Researcher: The target is a cellulose binding domain-containing protein from Pseudonocardiaceae.

Target sequence: MANLNSRGLCAGMISTATGRAVAPTGGSDPGNPPPSGGSCTATYRTSQQWGDRFNGEVTIRAGSAAITSWTATVRLTSPQRVSTTWSGTPSWDSSGIVMTMRPNGNGNLGPGASTTFGFTVMANGQWATPAVSCATP

Starting minibinder: GNLRKVIIFIVPKYDDARRVVRLIRRLLRRHGIRAIIEELDDYIIMLYVPSRRSRRRLLRLLRRMARENGLRVTVKAQ

In silico complex, binder last:
């Protein structure tokens, strides 16, 4: 497995990971502008780092139409783990490195409006930027 | 929801949520501000207030408190 994540999501790139640390600065969905008509986008930044930990902040922005909910995916790199979340309701896959975040009182966004959620990552020596994406139901 | 939020991130060098919450409680009492305090972990505190006006006032007061006490924190509207 050449560090290949699920191919179709990266920026229309070649089918093989290049081995570069292509952590998405800004954390948008790979490759394409946001879908119109009730879509959303996610962008990521690291807001604070200390010791073996960092805080991530994800901005969810509605597209051209209002949305009433969103679902974000935060994909970590092993052995990173999330220790704390805020402004969203988390759930995890069986691996513990893919977090699904749903709204916690911040799911209604007018056109072009945004909200944020955040989390603390225990890096455990792995400093890769989490990959983020957004979808509407 | 209806409640407005302020989040405080503590740089975990010489302070933690326990000490900072004690300072916050004193601040709230002094200024007659009602807020719900939630310690999310040792270094993250969430505060809940009923309005944008209360949140704006609380942000200002918390930042002053941090400065006066030498706290290494970031205070944000959430």
């Amino acid at each position: 497995m050449a560090n290949l994540n699920s191919r179709g999501l990266c920026a229309g790139m070649i089918s093989t990971a290049t081995g570069r640390a292509v952590a998405p600065t800004g954390g948008s969905d790979p490759g394409n502008p946001p879908p119109s008509g009730g879509s959303c986008t996610a962008t990521y930044r690291t807001s604070q780092q200390w010791g073996d930990r960092f805080n991530g902040e994800v901005t969810i922005r509605a597209g051209s139409a209002a949305i009433t909910s969103w679902t974000a995916t935060v994909r970590l790199t092993s052995p990173q783990r999330v220790s704390t979340t805020w402004s969203g309701t988390p759930s995890w896959d069986s691996s513990g490195i893919v977090m699904t975040m749903r709204p916690n009182g911040n799911g209604n966004l007018g056109p072009g409006a945004s909200t944020t959620f955040g989390f603390t990552v225990m890096a455990n020596g792995q400093w890769a930027t989490p990959a983020v994406s957004c979808a509407t139901p | 929801g209806n409640l407005r939020k302020v989040i405080i991130f503590i740089v975990p060098k010489y302070d933690d949520a326990r000490r900072v919450v004690r300072l916050i409680r004193r601040l709230l009492r002094r200024h007659g501000i009602r807020a719900i305090i939630e310690e999310l972990d040792d270094y993250i505190i969430m505060l809940y207030v009923p309005s944008r006006r209360s949140r704006r006032r609380l942000l200002r007061l918390l930042r002053r408190m941090a400065r006066e006490n030498g706290l290494r924190v970031t205070v944000k509207a959430q």

Modeller: The structures and effects discussed here are predictions from a structural model, plausible but untested by experiment.

Researcher: The first variant is Y14->P, in the binder's first helix, where the tyrosine has no lasting contact with the target. What happens?

Modeller: Predicted affinity increases, and this variant becomes the reference. The proline makes no lasting contact either, but binder Y43 now rests against target R53. The effect is presumably indirect, perhaps through a stiffer backbone near the start of the helix.

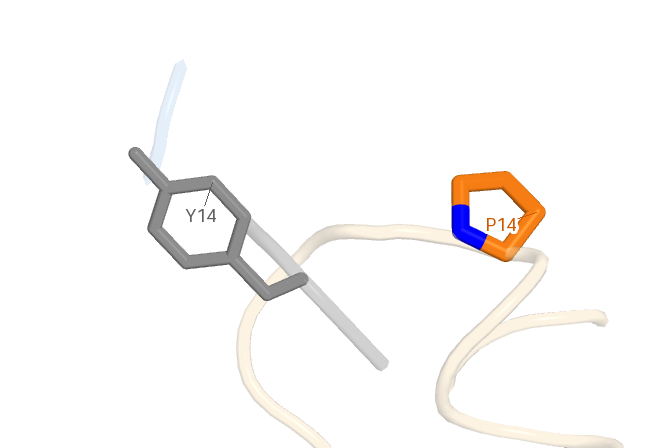
Y14->P has no target residue near enough to draw; close-ups show old side chains in gray, new ones in orange and target residues in blue. The close-ups each come from a single predicted structure, whose polar contacts are dashed; the description keeps to bonds found in a majority of the models.

Researcher: What about Q78->G? This C-terminal glutamine lies against target W86 and hydrogen bonds to target S87.

Modeller: It comes out behind in the prediction. Glycine only grazes target T116. With no side chain, it can neither cover the tryptophan nor reach the serine, which probably explains the loss.

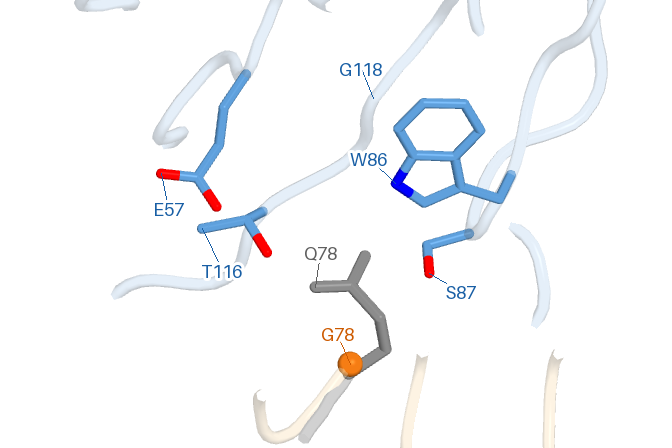
Q78->G is shown with target W86, S87 and T116.

Researcher: Take P12->F with T74->Y. The loop proline sits against target W50, and the threonine, on strand 4, brushes target Q48.

Modeller: The modelled interface deteriorates sharply, with no reliable placement of the binder. Both substitutions add bulk, but this pair alone cannot show which is responsible.

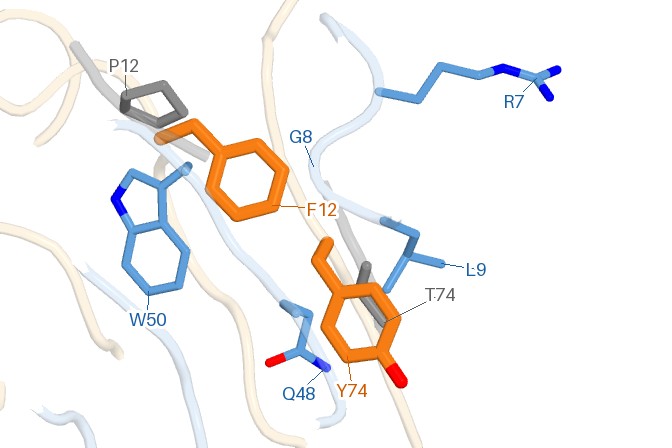
P12->F and T74->Y are shown with target residues including Q48 and W50.

Researcher: And K13->E with I44->N? The loop lysine has no stable partner on the target, while the isoleucine on strand 3 leans on target W86.

Modeller: This is a better predicted binder, so it takes over as the reference. Binder N44 stays against W86 and adds hydrogen bonds to target N55 and T120, while E13 makes no stable contact. The binder shifts, its K5 bonding to target S87 and its F9 meeting target W50. An amide plausibly suits the polar residues beside the tryptophan, though the two substitutions share the credit.

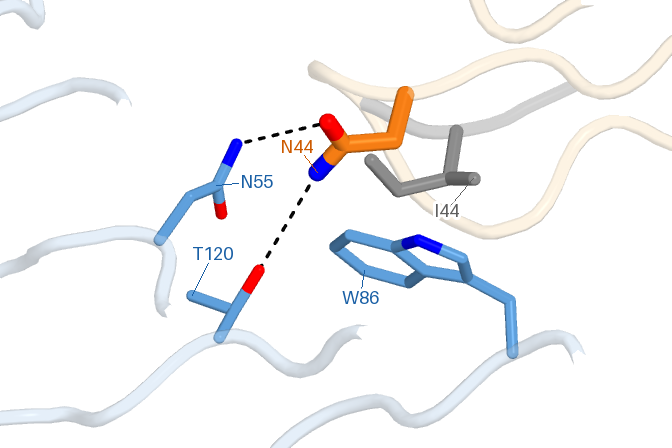
I44->N is shown with target N55, W86 and T120.

Researcher: Consider K5->S, D41->Q and Q78->H. K5 on strand 1 hydrogen bonds to target S87, and D41 on strand 2 touches and bonds to target T84. Q78 lies against target W86 and bonds to the backbone of target T116.

Modeller: The variant is far inferior by the score, and its position on the target is uncertain. Changing several hydrogen-bonding side chains at once may remove too much of what aligns the binder.

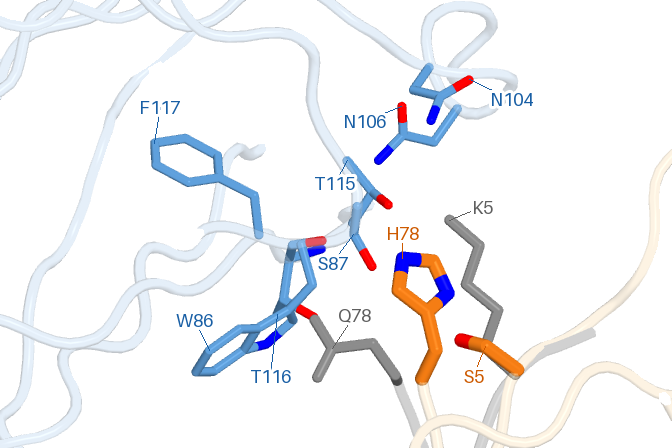
Q78->H and K5->S, overlaid on the reference pose, are shown with target W86, S87 and T116.

Researcher: How do F9->H, V11->F and D41->S fare? F9 on strand 1 contacts target Q48 and W50, the loop residue V11 has no regular contact, and D41 bonds to target T84.

Modeller: Predicted affinity decreases greatly, and no dependable arrangement emerges. Histidine is more polar than phenylalanine, and serine has less reach than aspartate, but neither can be separated from the added bulk at position 11.

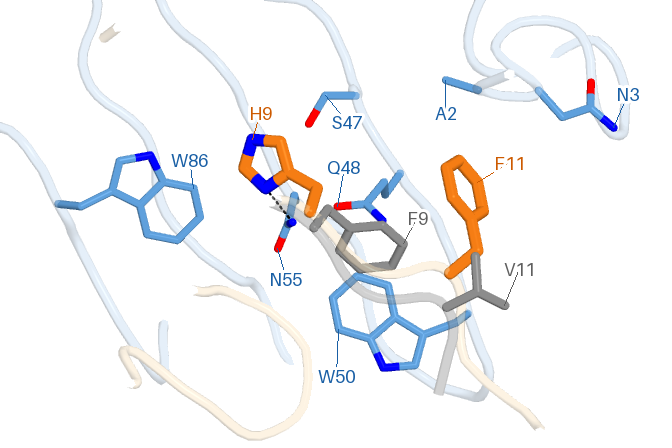
F9->H and V11->F are shown with target Q48, W50 and N55.

Researcher: Suppose V11->S, Y43->F and N44->R come together. V11 makes no lasting contact, and Y43, in a loop, lies against target W50 and R53. N44 bonds to target N55 and T120 while touching target W86.

Modeller: That falls far behind in the prediction, without a trustworthy docking. A long, charged arginine may not fit where the compact asparagine sits, although the lost tyrosine hydroxyl or the serine could also matter.

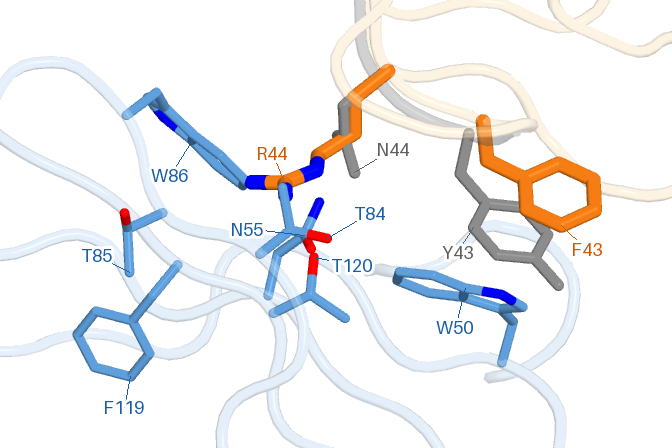
N44->R and Y43->F, overlaid on the reference pose, are shown with target W50, N55, W86 and T120.

Researcher: What of K5->E with R72->K? K5 bonds to target S87, and R72, in a loop, has no steady partner there.

Modeller: It is a much poorer predicted binder. Neither new residue holds a contact, so the bond from position 5 is gone. The binder moves, with its I8 replacing I7 against target W86 and its I10 replacing F9 against target Q48 and W50. Those contacts are exchanged rather than simply lost, so they do not readily explain so large a drop.

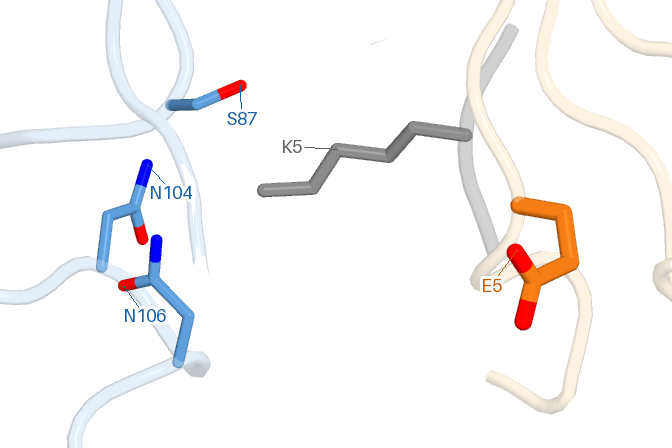
K5->E is shown with target S87, N104 and N106.

Researcher: What does P12->F do alone, replacing the proline that rests on target W50?

Modeller: The modelled interface deteriorates badly. The phenylalanine touches target Q48 as well as W50, but the binder shifts, and its Q78 loses both target W86 and the bond to the T116 backbone. The larger ring seems to gain local contact at the expense of the overall fit. It may also have contributed to the earlier result with T74->Y.

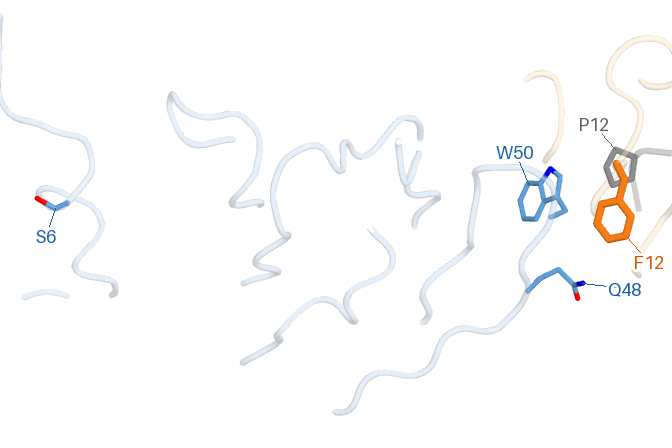
P12->F is shown with target S6, Q48 and W50.

Researcher: Next come F9->M, T74->I and Q78->I. F9 lies against target Q48 and W50, T74 skims Q48, and Q78 contacts target W86 and bonds to the T116 backbone.

Modeller: By the score, this is markedly inferior. In a shifted pose, binder M9 and I74 both contact Q48, but M9 misses W50 and I78 hardly reaches W86. Isoleucine also has no side-chain hydrogen bond to offer. Poorer coverage of the tryptophans is a possible cause.

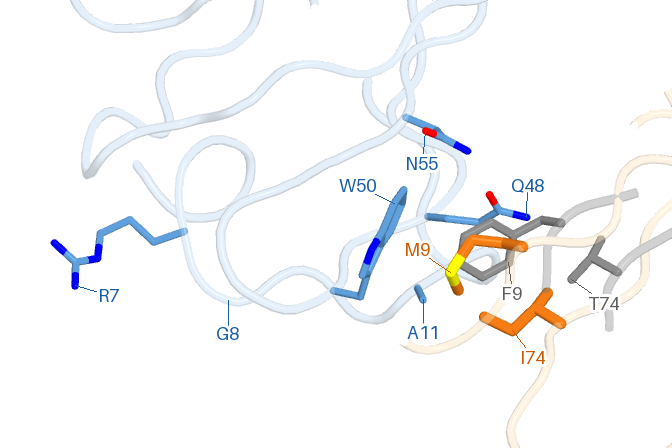
F9->M and T74->I are shown with target Q48, W50 and N55.

Researcher: And T74->Y by itself, where the threonine only brushes target Q48?

Modeller: Predicted affinity decreases. The tyrosine settles against Q48, and as the binder moves, its I8 reaches target W86, its I10 reaches Q48 and its Y43 bonds to target R53. However, binder K5 loses target S87, I7 leaves W86 and F9 leaves Q48. In this background, the rearrangement apparently costs more than it returns.

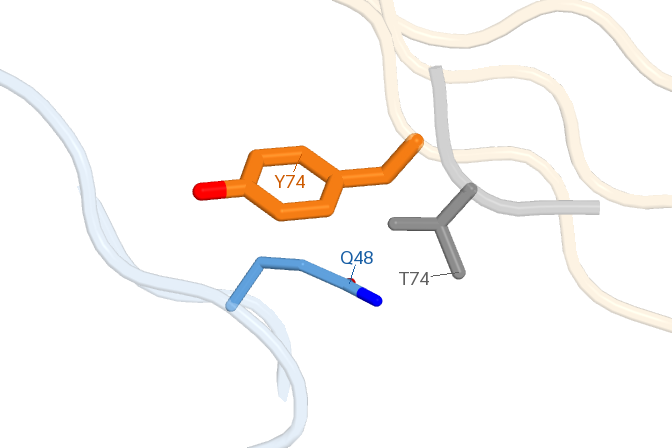
T74->Y is shown with target Q48.

Researcher: Take I7->P, V11->A and K76->F. I7 on strand 1 touches target W86, and V11 has no lasting contact. K76 on strand 4 forms a salt bridge with target E57, near the like charge of target R45.

Modeller: This comes out far behind in the prediction, and the model cannot place it with confidence. Proline lacks the backbone NH used in strand pairing, and phenylalanine cannot form a salt bridge. Either could contribute.

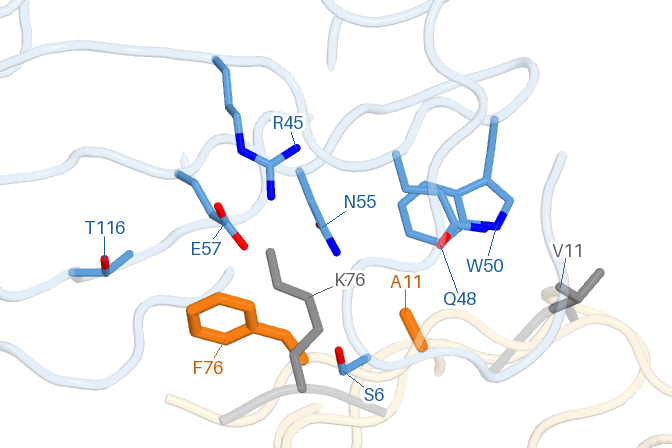
K76->F and V11->A are shown with target R45, Q48 and E57.

Researcher: What about N2->L, L40->H and Y43->M? N2, near the binder's N-terminus, grazes target G105. L40 on strand 2 contacts target W86, and Y43 lies against target W50 and R53.

Modeller: Predicted affinity falls steeply, and no convincing complex forms. A more polar neighbour for W86 and the loss of an aromatic ring beside W50 are both reasonable suspects, but neither is isolated.

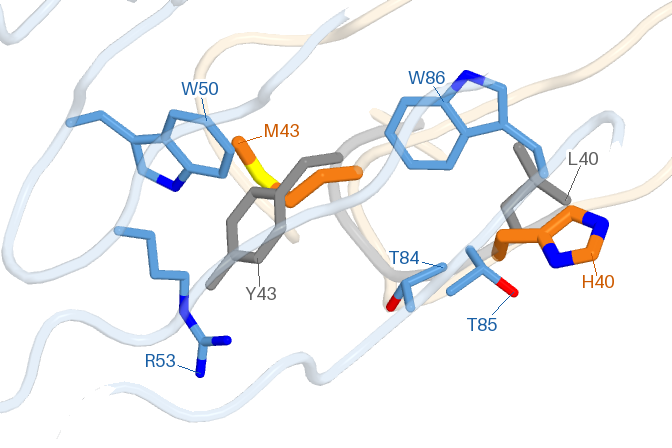
L40->H and Y43->M, overlaid on the reference pose, are shown with target W50, R53 and W86.

Researcher: Now combine K5->E, F9->I and T74->Y. K5 bonds to target S87, F9 contacts target Q48 and W50, and T74 just reaches Q48.

Modeller: The modelled interface improves, making this the reference. Binder Y74 rests on Q48, while E5 and I9 have no stable contact. The pose changes so that binder I8 takes target W86 from I7, and I10 covers Q48 and W50. Binder K76 gives up its salt bridge with target E57 but also escapes target R45.

T74->Y loses ground alone, as does K5->E paired with R72->K, and both of those variants also bring I8 and I10 into contact. The smaller side chain at position 9 may make that arrangement comfortable, but F9->I never appears alone, so the gain belongs to the combination.

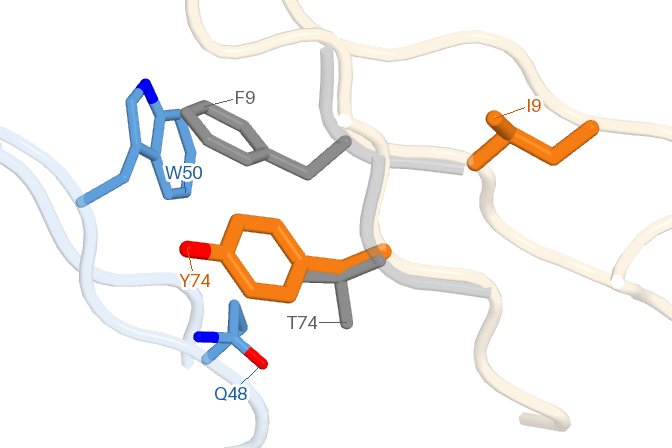
T74->Y and F9->I are shown with target Q48 and W50, with the previous binder overlaid on the new pose.

Researcher: How about N44->Q, Y74->S and Q78->W? N44 bonds to target N55 and T120 and touches target W86, and Y74 rests on target Q48. Q78 now bonds to target W86 and S87 and contacts T116.

Modeller: The result is a far poorer predicted binder. Q44 keeps the hydrogen bonds but touches target W50 instead of W86, S74 bonds to Q48, and W78 spreads over target E57, W86, T116, F117 and G118. The binder shifts, and its D42 gains a salt bridge with target R53 and a backbone bond to W50. Yet binder P12 loses W50, L40 loses W86 and D41 loses its bond to target T84. The new contacts apparently cannot make up for these.

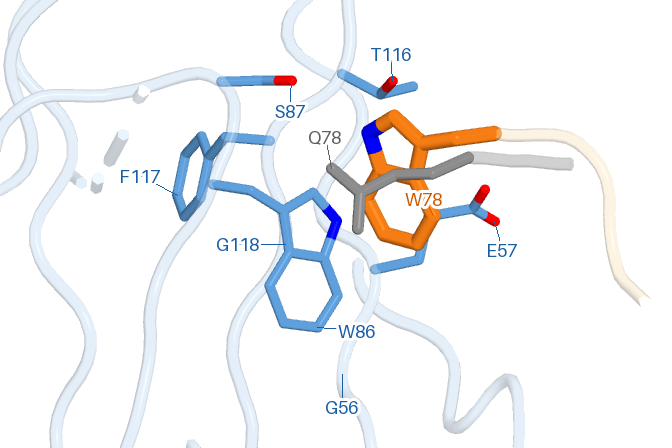
Q78->W is shown with target E57, W86, T116, F117 and G118, with the reference overlaid on the new pose.

Researcher: What follows from N44->D alone, given the asparagine's bonds to target N55 and T120 and its contact with target W86?

Modeller: Predicted affinity decreases drastically, and the binder finds no reliable position. Aspartate has nearly the same shape, but it is charged and its side chain cannot donate a hydrogen bond. The site probably needs a donor, or tolerates a partly buried charge poorly.

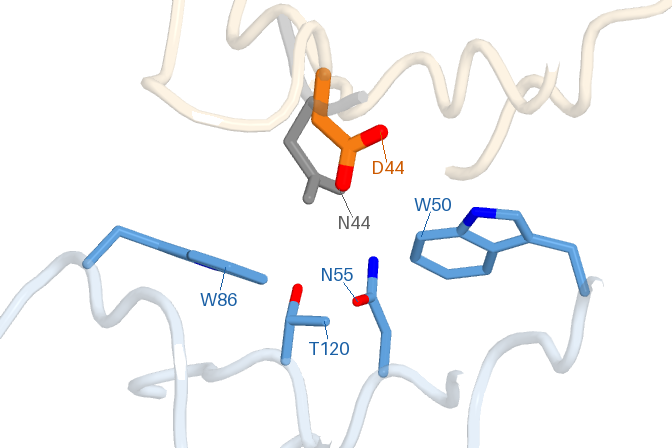
N44->D, overlaid on the reference pose, is shown with target N55, W86 and T120.

Researcher: And M46->I, on strand 3, where the methionine touches target W86?

Modeller: The two are about level by the score, and the reference keeps its methionine. Isoleucine also contacts W86, suggesting that either nonpolar side chain can serve here.

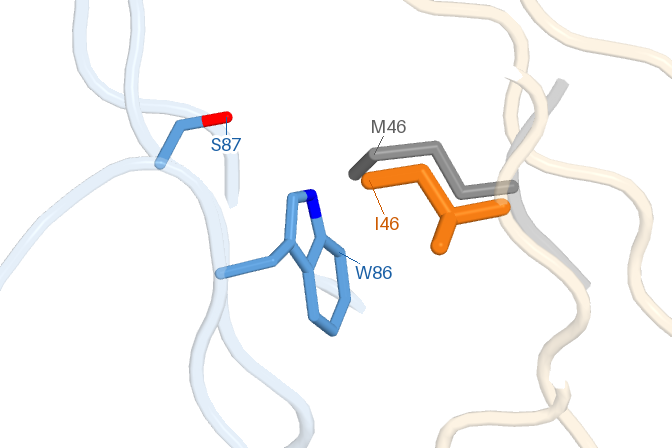
M46->I is shown with target W86 and S87.

Researcher: What about N44->H, again replacing the asparagine that links target N55, T120 and W86?

Modeller: It lands far behind in the prediction. Histidine keeps the bonds to N55 and T120 and lies against target W50, W86 and T120. But the binder shifts: its L40 gains target T84, while its Q78 loses target S87 and T116. Hydrogen bonding thus seems insufficient at position 44, where size probably matters too.

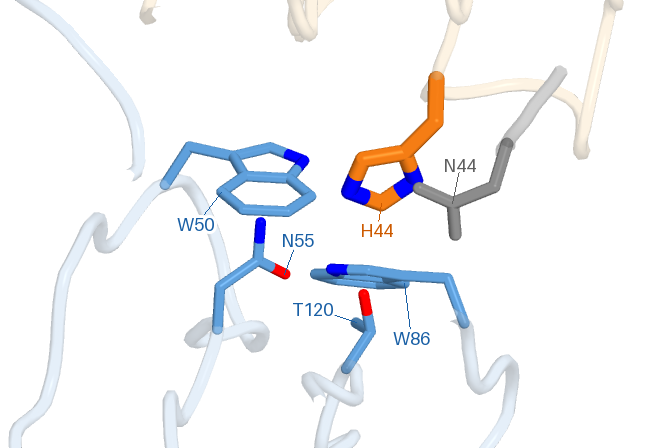
N44->H is shown with target W50, N55, W86 and T120.

Researcher: Which design is best overall?

Modeller: The one carrying K5->E, F9->I, K13->E, Y14->P, I44->N and T74->Y. It is far superior to the start by the score, and its interface is predicted with confidence.

Final sequence: GNLREVIIIIVPEPDDARRVVRLIRRLLRRHGIRAIIEELDDYNIMLYVPSRRSRRRLLRLLRRMARENGLRVYVKAQ

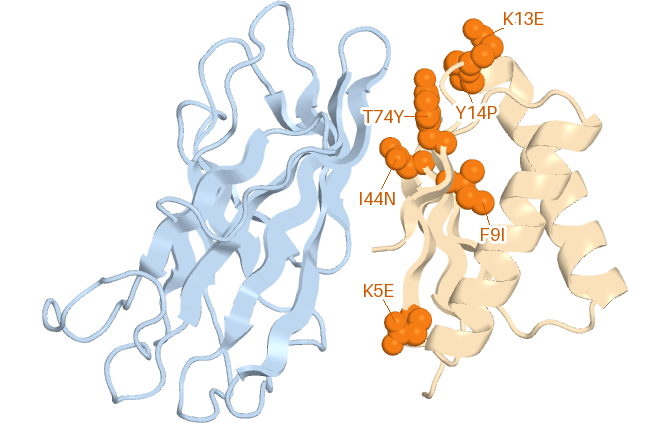
The whole final complex shows the target in pale blue, the binder in pale orange and side chains that differ from the start as orange spheres.

Researcher: So what does this target want from a binder?

Modeller: The predictions favor covering both exposed tryptophans on the target's strands. Target W86 takes aliphatic side chains from binder I8, L40 and M46, with isoleucine about as good at position 46. Target W50 takes binder I10, the compact P12 and the aromatic Y43, which also bonds to target R53. Target Q48 meets binder I10, Y74 and K76, though that tyrosine helps only as part of a combination.

Around these, the predictions favor well-fitted polar groups. Binder position 44 does best with a small, neutral amide bonding to target N55 and T120. Binder D41 bonds to target T84, K76 to target Q48 and the S47 backbone, and Q78 to target W86 and S87.

They disfavor charge or extra bulk at binder position 44, a large ring at 12 and removal of the side chain at 78. Above all, they argue against adding local contacts that pull the rest of the binder out of place.